The target is a DUF1858 domain-containing protein.

Target sequence: MIKITSETKLSDILKEYPWLKDELVKISPKFKMLKTPIAKVMMRKVDISKMSKISEIDVNTIITKLNELIESHNNEN

Starting antibody Fv, with the heavy (H:) and light (L:) chains each numbered sequentially: VH: EVQLVESGGGLVQPGGSLRLSCAASGFTLSTFNVHWVRQAPGKGLEWVASITGSGGSTYYADSVKGRFTISADTSKNTAYLQMNSLRAEDTAVYYCARGYAYDYPYLYMAYWGQGTLVTVSS VL: DIQMTQSPSSLSASVGDRVTITCRASQSISSSLAWYQQKPGKAPKLLIYSASFLRSGVPSRFSGSRSGTDFTLTISSLQPEDFATYYCQQYSNAIYTFGEGTKVEIK

A model of the two together, with the target as the first chain:
């Protein structure tokens, strides 16, 4: 399980957990735009701090939900 | 699967010492914050101590500061609570717990062990 | 220290009832509040974090909300497995505090 911090890039997270791409909207509907093919270049530059600004959800809550989704997925599979 | 197993509880006289262990499995202890929370018989939950994963910073409740020491041994994937100068009011079930956040010292507790009973009595 | 005042201390309810439990923080904690469920002889189980985020696997009948320093746990339709003691916990700083607990009993 990778360590997720405020500086972790979304692209690195999705490289390790590609299924998370479809789950990002569970954190915030404002992340729907990050699923589009045009967003591929943006995802290389987007970190958790930027996701926090986009969603208006604090960094700790985003990291917490991401880790929760990852651990829940691993337990189900 | 994530598991925490406490051990080392028992009966001890006032002024005595005990060391509690929290054996972790299913995750690397040094990457997460670990906490001790106690519950006196018939009472509510009381936070005791925390250790951060990445920096090893420690935090203590005022009621135990100077008497209890939290530590971790990464080679054994185990956290410890050294309890010295024990008092009757330290009688409780002691739980170890883990959260999700790596970089924040601030905690909530997603995974809990079964608890180990410490009784401080003459 | 941040004090968490939890109410009520106990309540009796029937299966199907809507149950509301409240915690008030003595100062601002933003949304750094968690709710736990504990059954006798068992460790607490995390239900909700960040005031309103439901932990994966927790039934959707549980919800959390915040209004300033007032936090509410709601069970929309109480089930037999929900009879337990509930605790709030603030984590806005390194000195963590729990509410006193609310025991939910069968009427």
């Amino acid at each position: 399980m990778i360590k997720i911090t405020s500086e972790t890039k979304l692209s690195d997270i999705l490289k390790e957990y590609p299924w998370l791409k479809d789950e990002l909207v569970k954190i915030s509907p404002k992340f729907k735009m990050l699923k589009t093919p045009i967003a591929k270049v943006m995802m290389r530059k987007v970190d958790i701090s930027k996701m926090s600004k986009i969603s208006e959800i604090d960094v700790n809550t985003i990291i917490t939900k991401l880790n929760e989704l990852i651990e829940s997925h691993n337990n189900e599979n | 699967e994530v598991q925490l197993v406490e051990s080392g509880g028992g009966l001890v006289q006032p002024g005595g010492s005990l060391r509690l262990s929290c054996a972790a499995s299913g995750f690397t202890l040094s990457t997460f914050n670990v906490h001790w929370v106690r519950q006196a018989p018939g009472k509510g939950l009381e936070w005791v101590a925390s250790i951060t994963g990445s920096g090893g910073s420690t935090y203590y409740a005022d009621s135990v500061k100077g008497r209890f020491t939290i530590s971790a041994d990464t080679s054994k994937n185990t956290a410890y609570l050294q309890m010295n100068s024990l008092r009757a009011e330290d009688t409780a079930v002691y739980y170890c717990a883990r959260g999700y956040a790596y970089d924040y010292p601030y905690l909530y507790m997603a995974y809990w062990g079964q608890g180990t009973l410490v009784t401080v009595s003459s | 220290d941040i004090q968490m005042t939890q109410s009520p201390s106990s309540l009796s309810a029937s299966v199907g009832d809507r149950v509301t439990i409240t915690c008030r923080a003595s100062q601002s904690i933003s949304s750094s509040l968690a709710w736990y469920q504990q059954k006798p002889g068992k460790a607490p189980k995390l239900l909700i974090y960040s005031a309103s985020f439901l932990r994966s696997g927790v039934p959707s009948r549980f919800s959390g909300s915040r209004s300033g320093t007032d936090f509410t746990l709601t069970i929309s339709s109480l089930q037999p497995e929900d009879f337990a003691t509930y605790y709030c916990q603030q984590y806005s700083n390194a000195i963590y505090t729990f509410g006193e607990g609310t025991k939910v009993e069968i009427k």

All structures and outcomes here come from computational prediction, not from measurement.

## Trial 1: Three CDRs

The starting design is the first reference, the best design so far against which a variant is judged. H:F32N/H:Y102D/L:R55H changes CDR-H1, CDR-H3 and CDR-L2. H:F32 grazes target E71, H:Y102 lies against target K3, and L:R55 rests on target E68.

According to the prediction, this variant binds worse than the reference. It has no reliable pose, so its contacts are unknown. Histidine is shorter than arginine and mostly neutral, which may suit the acidic E68 less well, but any of the substitutions could be responsible.

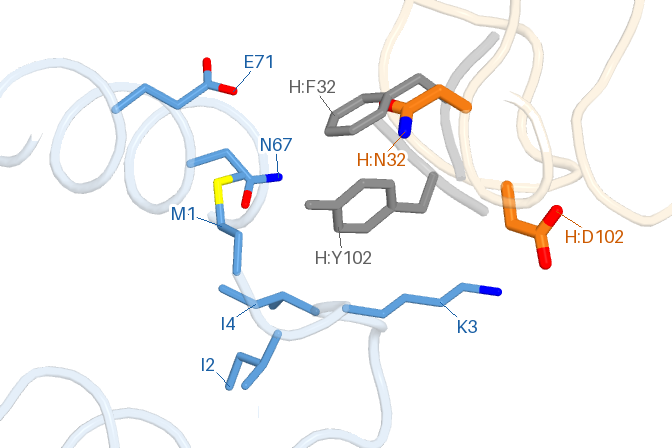
H:Y102D and H:F32N overlaid on the reference pose near target K3, N67 and E71, with old side chains gray, new ones orange and target residues blue. These views use one predicted model apiece and draw its polar contacts as dashes; the text counts only contacts that most of the models share.

## Trial 2: A ring in CDR-L2

L:F53P replaces a phenylalanine that covers target I57 and T61.

The predicted effect is to reduce binding, and the variant cannot be placed with confidence. Proline has much less reach than phenylalanine and also restricts the backbone, so it probably gives up hydrophobic contact, disturbs the loop, or both.

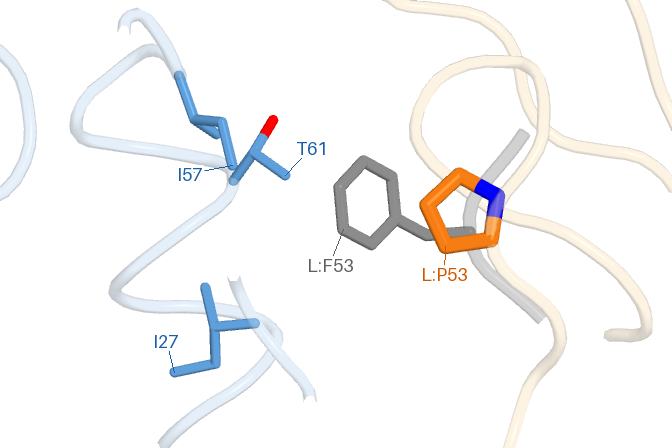
L:F53P overlaid on the reference pose beside target I27, I57 and T61.

## Trial 3: Position 108 of CDR-H3

H:Y108L replaces a tyrosine that presses against target T64 and forms a hydrogen bond with it.

The model suggests that affinity ends up much higher than before, and the variant becomes the reference. The leucine makes no lasting target contact. Instead, H:A101 now touches target M1 and hydrogen-bonds through its backbone to N67 and E71, while the salt bridge from H:D103 to target K3 is lost. Removing the bulky ring probably lets CDR-H3 settle more favorably against the helix. A residue can make a hydrogen bond and still hold its neighbors back.

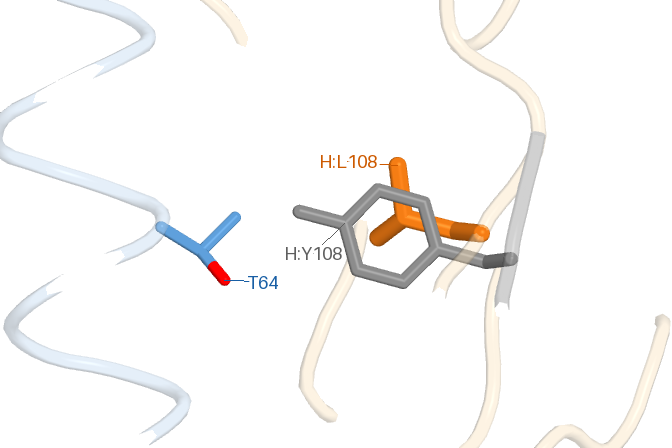
H:Y108L beside target T64.

## Trial 4: Two aromatics and a serine

In H:Y102L/L:S50P/L:F53L, the outgoing H:Y102 contacts target I2 and K3. L:S50 touches and hydrogen-bonds to target T61, and L:F53 covers target I27, I57 and T61.

For this variant, the computed strength of binding shrinks sharply. The pose shifts: H:L102 only brushes target K3 and N67, L:P50 touches T61 without a hydrogen bond, and L:L53 contacts I27 and K65, leaving I57 and T61. L:Y49 gains a backbone hydrogen bond with K65, but H:A101 loses its recently gained contacts. The missing serine hydroxyl and the smaller side chain at L:53 may together unseat CDR-L2.

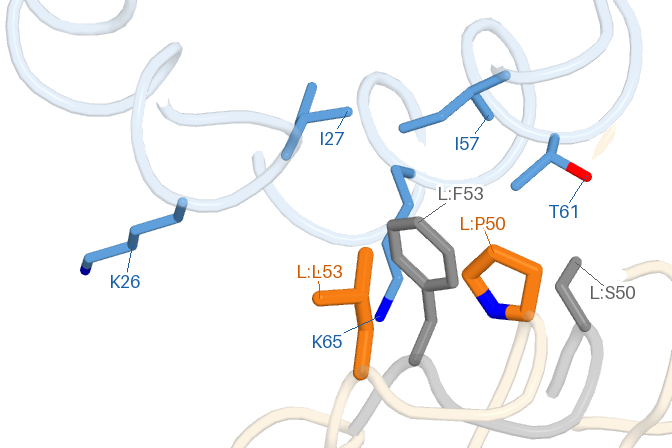
L:F53L and L:S50P among target I27, I57, T61 and K65.

## Trial 5: Three aromatic rings

H:Y100S/H:Y102N/L:F53L replaces H:Y100, which lies across target T64 and E68, along with H:Y102 at target I2 and K3 and L:F53 at target I27, I57 and T61.

Set against the reference, the variant is predicted to be far worse, and no dependable pose emerges. Removing three rings at once plausibly costs too much contact surface, though their shares cannot be separated.

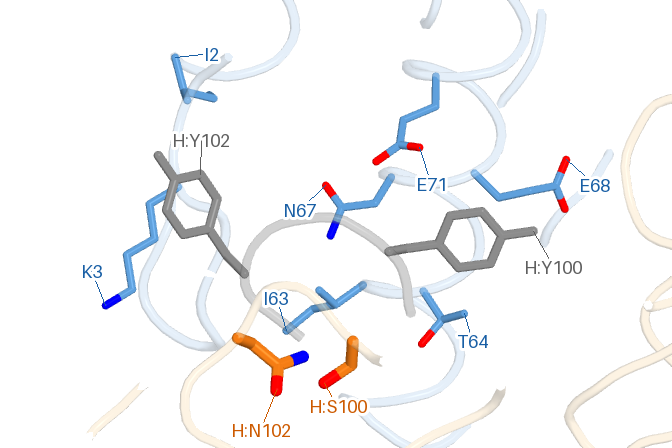
H:Y100S and H:Y102N overlaid on the reference pose near target I2, K3, T64 and E68.

## Trial 6: Aspartate, valine and glycine

H:Y100D/L:F53V/L:L54G changes the tyrosine at target T64 and E68, the phenylalanine at target I27, I57 and T61, and a leucine whose backbone hydrogen-bonds to target K65.

Binding is expected to deteriorate greatly. Without a trustworthy pose, the reasons are conjecture. Aspartate would bring negative charge near target E68 and E71, valine would cover less of the hydrophobic patch, and glycine could loosen CDR-L2.

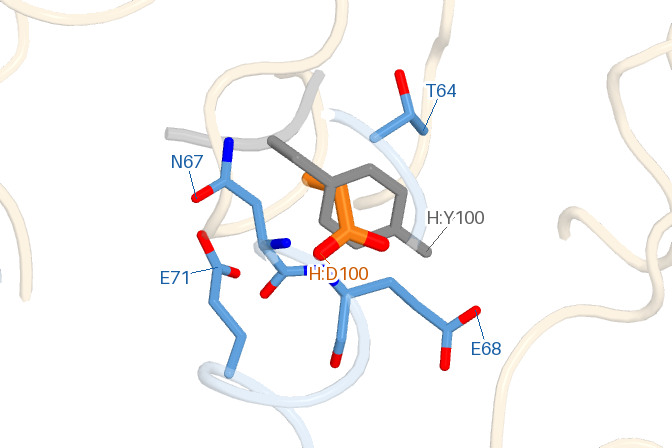
H:Y100D overlaid on the reference pose near target T64, N67, E68 and E71.

## Trial 7: Moving a positive charge

H:R98H/H:Y100K/L:F53M replaces H:R98, which forms a salt bridge with target E71. It also replaces H:Y100 at target T64 and E68, and L:F53 at target I27, I57 and T61.

According to the prediction, the variant binds much worse than the reference, with its placement unresolved. Histidine is unlikely to preserve the salt bridge, and a lysine nearby need not restore its geometry. The change at L:53 could also account for the loss.

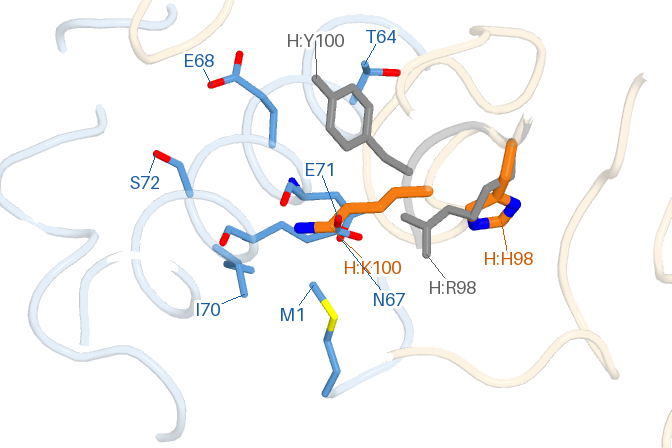
H:Y100K and H:R98H overlaid on the reference pose near target T64, E68 and E71.

## Trial 8: Around target E68 and K3

H:Y102W/L:Y49R/L:R55K alters the tyrosine at target I2 and K3 and two residues that meet target E68. L:R55 rests on that glutamate. The framework residue L:Y49 hydrogen-bonds to it while lying across target T64, K65 and E68.

The modelled effect is a large reduction in binding, and the pose is uncertain. Arginine at L:49 could pair with E68, but it would sit near the positive K65 and lacks tyrosine's broad ring. That is one plausible cause among three substitutions.

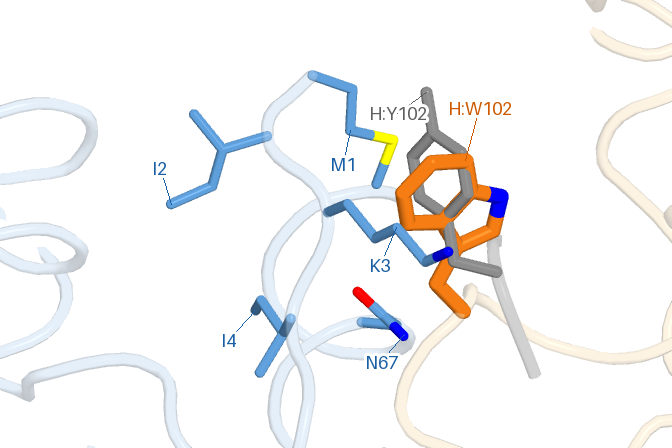
H:Y102W overlaid on the reference pose near target M1, I2, K3 and N67.

## Trial 9: The margins of the interface

H:M109F/L:S32Y/L:L54V changes two residues with no stable target contact, H:M109 in CDR-H3 and L:S32 in CDR-L1. The third, L:L54, hydrogen-bonds to target K65 through its backbone.

The model suggests higher affinity than before, and all three substitutions pass into the new reference. L:Y32 reaches target D58, lying against it and forming a hydrogen bond. H:F109 stays off the target, and L:V54 keeps the backbone bond. The tyrosine's longer reach is the most visible explanation, although this trial alone cannot assign it the credit.

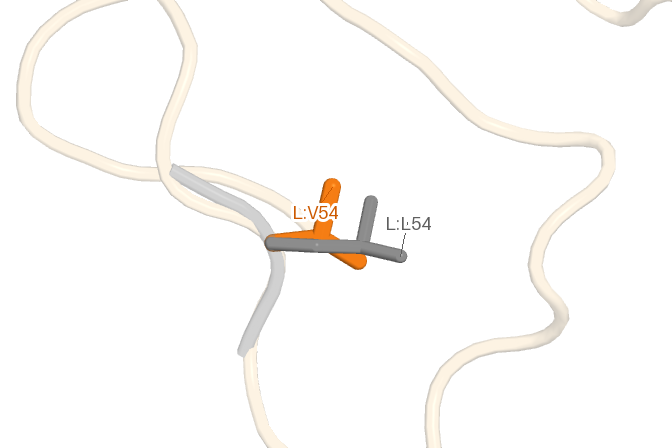
L:L54V, with no target residue close enough to be drawn.

## Trial 10: Polar side chains

H:Y100N/H:Y102D/L:F53H replaces H:Y100, now against target T64, N67 and E68, together with H:Y102 at target K3 and L:F53 at target I27, I57 and T61.

The predicted strength of binding shrinks markedly, and the model finds no convincing pose. Histidine keeps a ring at L:53, but a smaller, polar one that probably suits the two isoleucines poorly. The lost tyrosines may add to the cost.

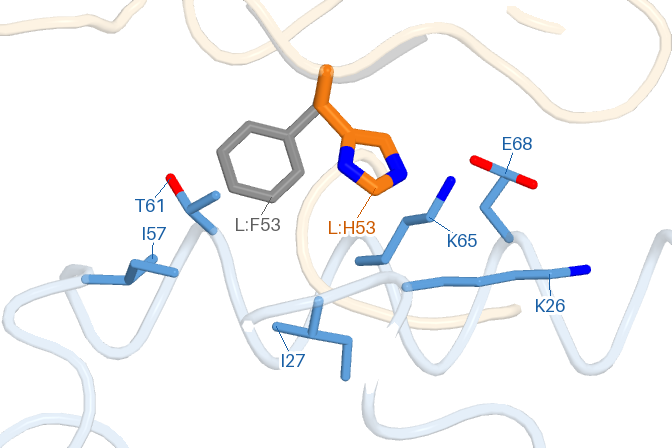
L:F53H overlaid on the reference pose near target I27, I57, T61 and K65.

## Trial 11: Beside the two glutamates

In H:L108M/H:Y111V/L:R55Q, the outgoing H:L108 only skims target T64. H:Y111 touches and hydrogen-bonds to target E71, and L:R55 lies against target E68.

In the computed comparison, the variant falls far below the reference. H:M108 contacts T64, L:Q55 still touches E68, and H:Y100 gains contact with E71, but H:V111 no longer holds the target. The added contacts apparently cannot offset a lost hydrogen bond and the removal of positive charge beside E68. Methionine might also bring back crowding at H:108.

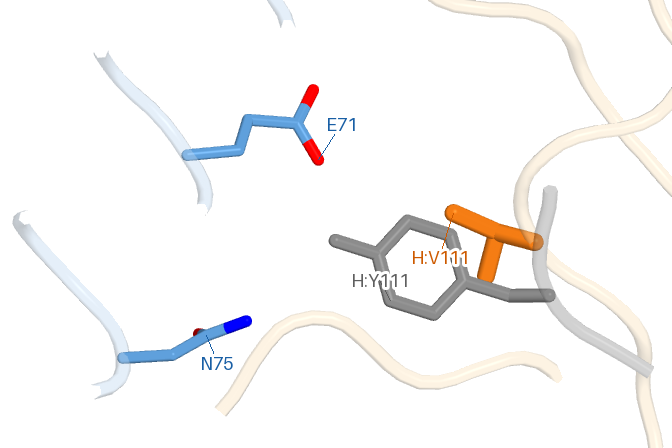
H:Y111V near target E71 and N75.

## Trial 12: Position 32 of CDR-L1

L:Y32A replaces the tyrosine that touches and hydrogen-bonds to target D58.

Binding is predicted to deteriorate. Alanine makes no persistent contact, presumably because it is too short and has no hydroxyl. This single substitution shows that the tyrosine contributes in the model, and supports its part in the gain of trial 9.

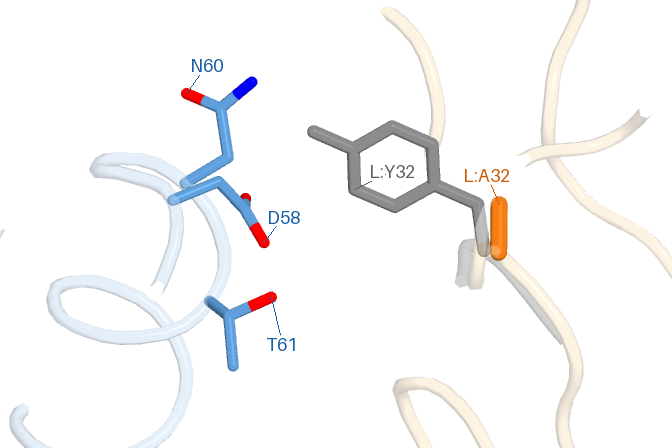
L:Y32A near target D58, N60 and T61.

## Trial 13: Position 102 of CDR-H3

H:Y102G removes the side chain that rests on target K3.

According to the prediction, the variant binds about as well as the reference, which is retained. Glycine loses the contact, while L:Y32 gains a hydrogen bond to target N60. The ring appears dispensable here, or its loss is compensated. Earlier losses involving H:102 may therefore owe more to the accompanying substitutions, although glycine does not test how other side chains fit.

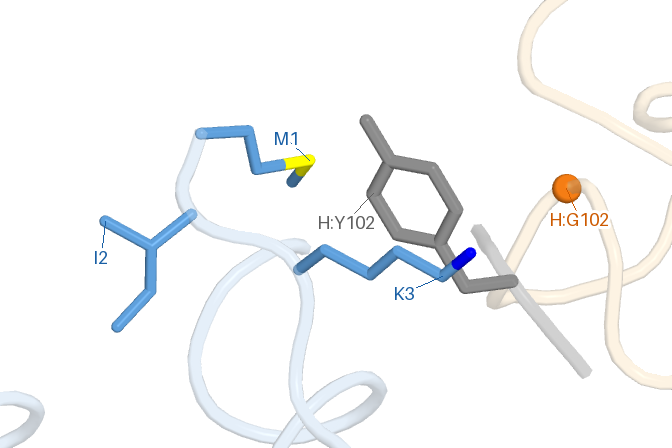
H:Y102G beside target M1, I2 and K3.

## Trial 14: CDR-H3 and the light framework

H:A101H/H:Y102D/L:Y49N replaces H:A101, which touches target M1 and hydrogen-bonds through its backbone to target N67, and H:Y102 at target K3. It also replaces L:Y49, which spans target T64, K65 and E68 and hydrogen-bonds to E68.

The expected effect is to reduce binding substantially, and the variant has no well-defined pose. Histidine may crowd a close approach that alanine allows, and asparagine is probably too short to do the work of L:Y49. Neither idea is tested separately.

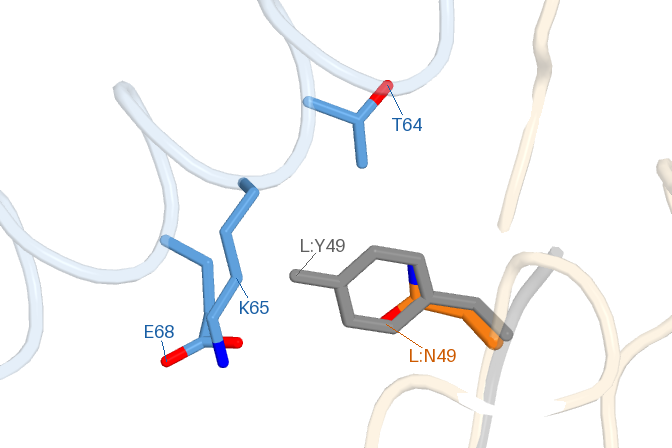
L:Y49N overlaid on the reference pose beside target T64, K65 and E68.

## Trial 15: CDR-H3 and CDR-L3

H:Y100P/H:Y106K/L:A94T changes H:Y100, which contacts target T64, N67 and E68, and H:Y106, which grazes target N60. L:A94 has no regular contact with the target.

The model suggests that affinity rises, and this variant becomes the reference. H:P100 touches only T64, H:K106 still just grazes N60, and L:T94 remains off the target. H:Y104 gains hydrogen bonds to target T64 and the backbone of N60, while H:A101 trades its hydrogen bond to N67 for close contact.

Proline may hold CDR-H3 in a shape that positions H:Y104 better, though the credit belongs to the set. H:100 evidently need not be aromatic, and every earlier variant at this position also replaced L:F53.

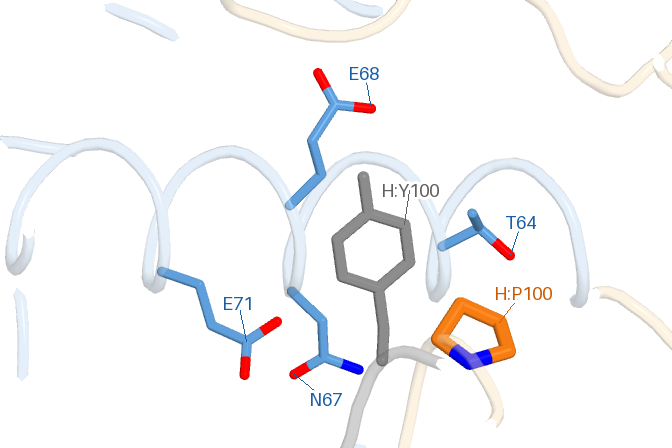
H:Y100P near target T64, N67, E68 and E71.

## Trial 16: Position 103 of CDR-H3

H:D103Y replaces an aspartate that, in the current reference, again forms a salt bridge with target K3.

The computed strength of binding shrinks steeply. Tyrosine lies against K3 but cannot pair with its charge. H:K106 gains contact with target N60, while H:Y104 loses both its packing and its hydrogen bond there, and H:A101 leaves target N67. Since trial 3 improved despite losing this salt bridge, the cost probably includes the wider disturbance of the loop.

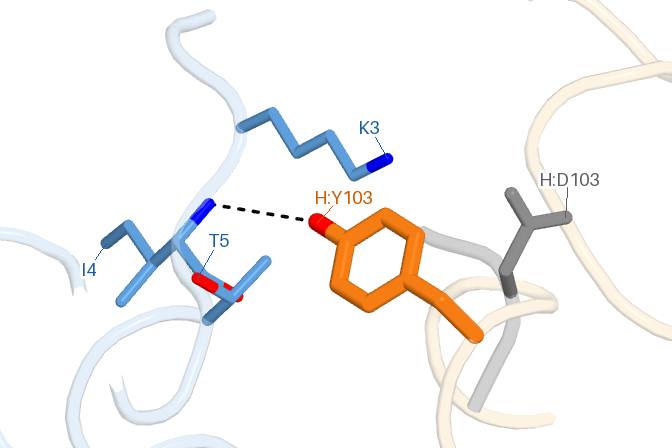
H:D103Y beside target K3, I4 and T5.

## The resulting design

The best design is the variant from trial 15, carrying H:Y100P/H:Y106K/H:Y108L/H:M109F/L:S32Y/L:L54V/L:A94T. It is predicted to bind far better than the starting design, with a confidently modelled interface.

Final sequence: VH: EVQLVESGGGLVQPGGSLRLSCAASGFTLSTFNVHWVRQAPGKGLEWVASITGSGGSTYYADSVKGRFTISADTSKNTAYLQMNSLRAEDTAVYYCARGPAYDYPKLLFAYWGQGTLVTVSS VL: DIQMTQSPSSLSASVGDRVTITCRASQSISSYLAWYQQKPGKAPKLLIYSASFVRSGVPSRFSGSRSGTDFTLTISSLQPEDFATYYCQQYSNTIYTFGEGTKVEIK

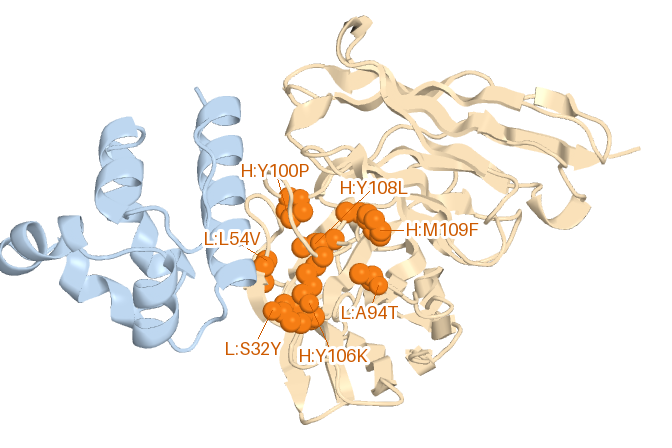
The final complex, with the target pale blue, the binder pale orange and the side chains that differ from the start as orange spheres.

## What the target asks of a binder

The predictions favor a binder that follows the target's helix from N60 to E71 and also reaches the residues beside it. Single substitutions support a large hydrophobic ring at L:F53 over target I27, I57 and T61, a tyrosine at L:32 reaching D58, and an aspartate at H:103 facing K3. At H:108, leucine is strongly preferred to tyrosine.

The target's glutamates appear to favor positive charges and hydrogen-bond donors: H:R98 and H:Y111 at E71, and L:Y49, L:R55 and L:S56 at E68. L:S50 bonds to T61, H:Y104 to N60 and T64, and the backbone of L:54 to K65. These roles rest on modelled contacts and combined substitutions, so they are less certain, as is the value of proline at H:100 and a small residue at H:101. The side chain at H:102 can be removed with little predicted effect.

The predictions argue against replacing L:F53 with smaller or polar residues, stripping the glutamates of their partners, or putting a bulky ring at H:103 or H:108. They favor judging each CDR-H3 substitution by how the whole loop meets the target, as well as by the contacts of the new side chain.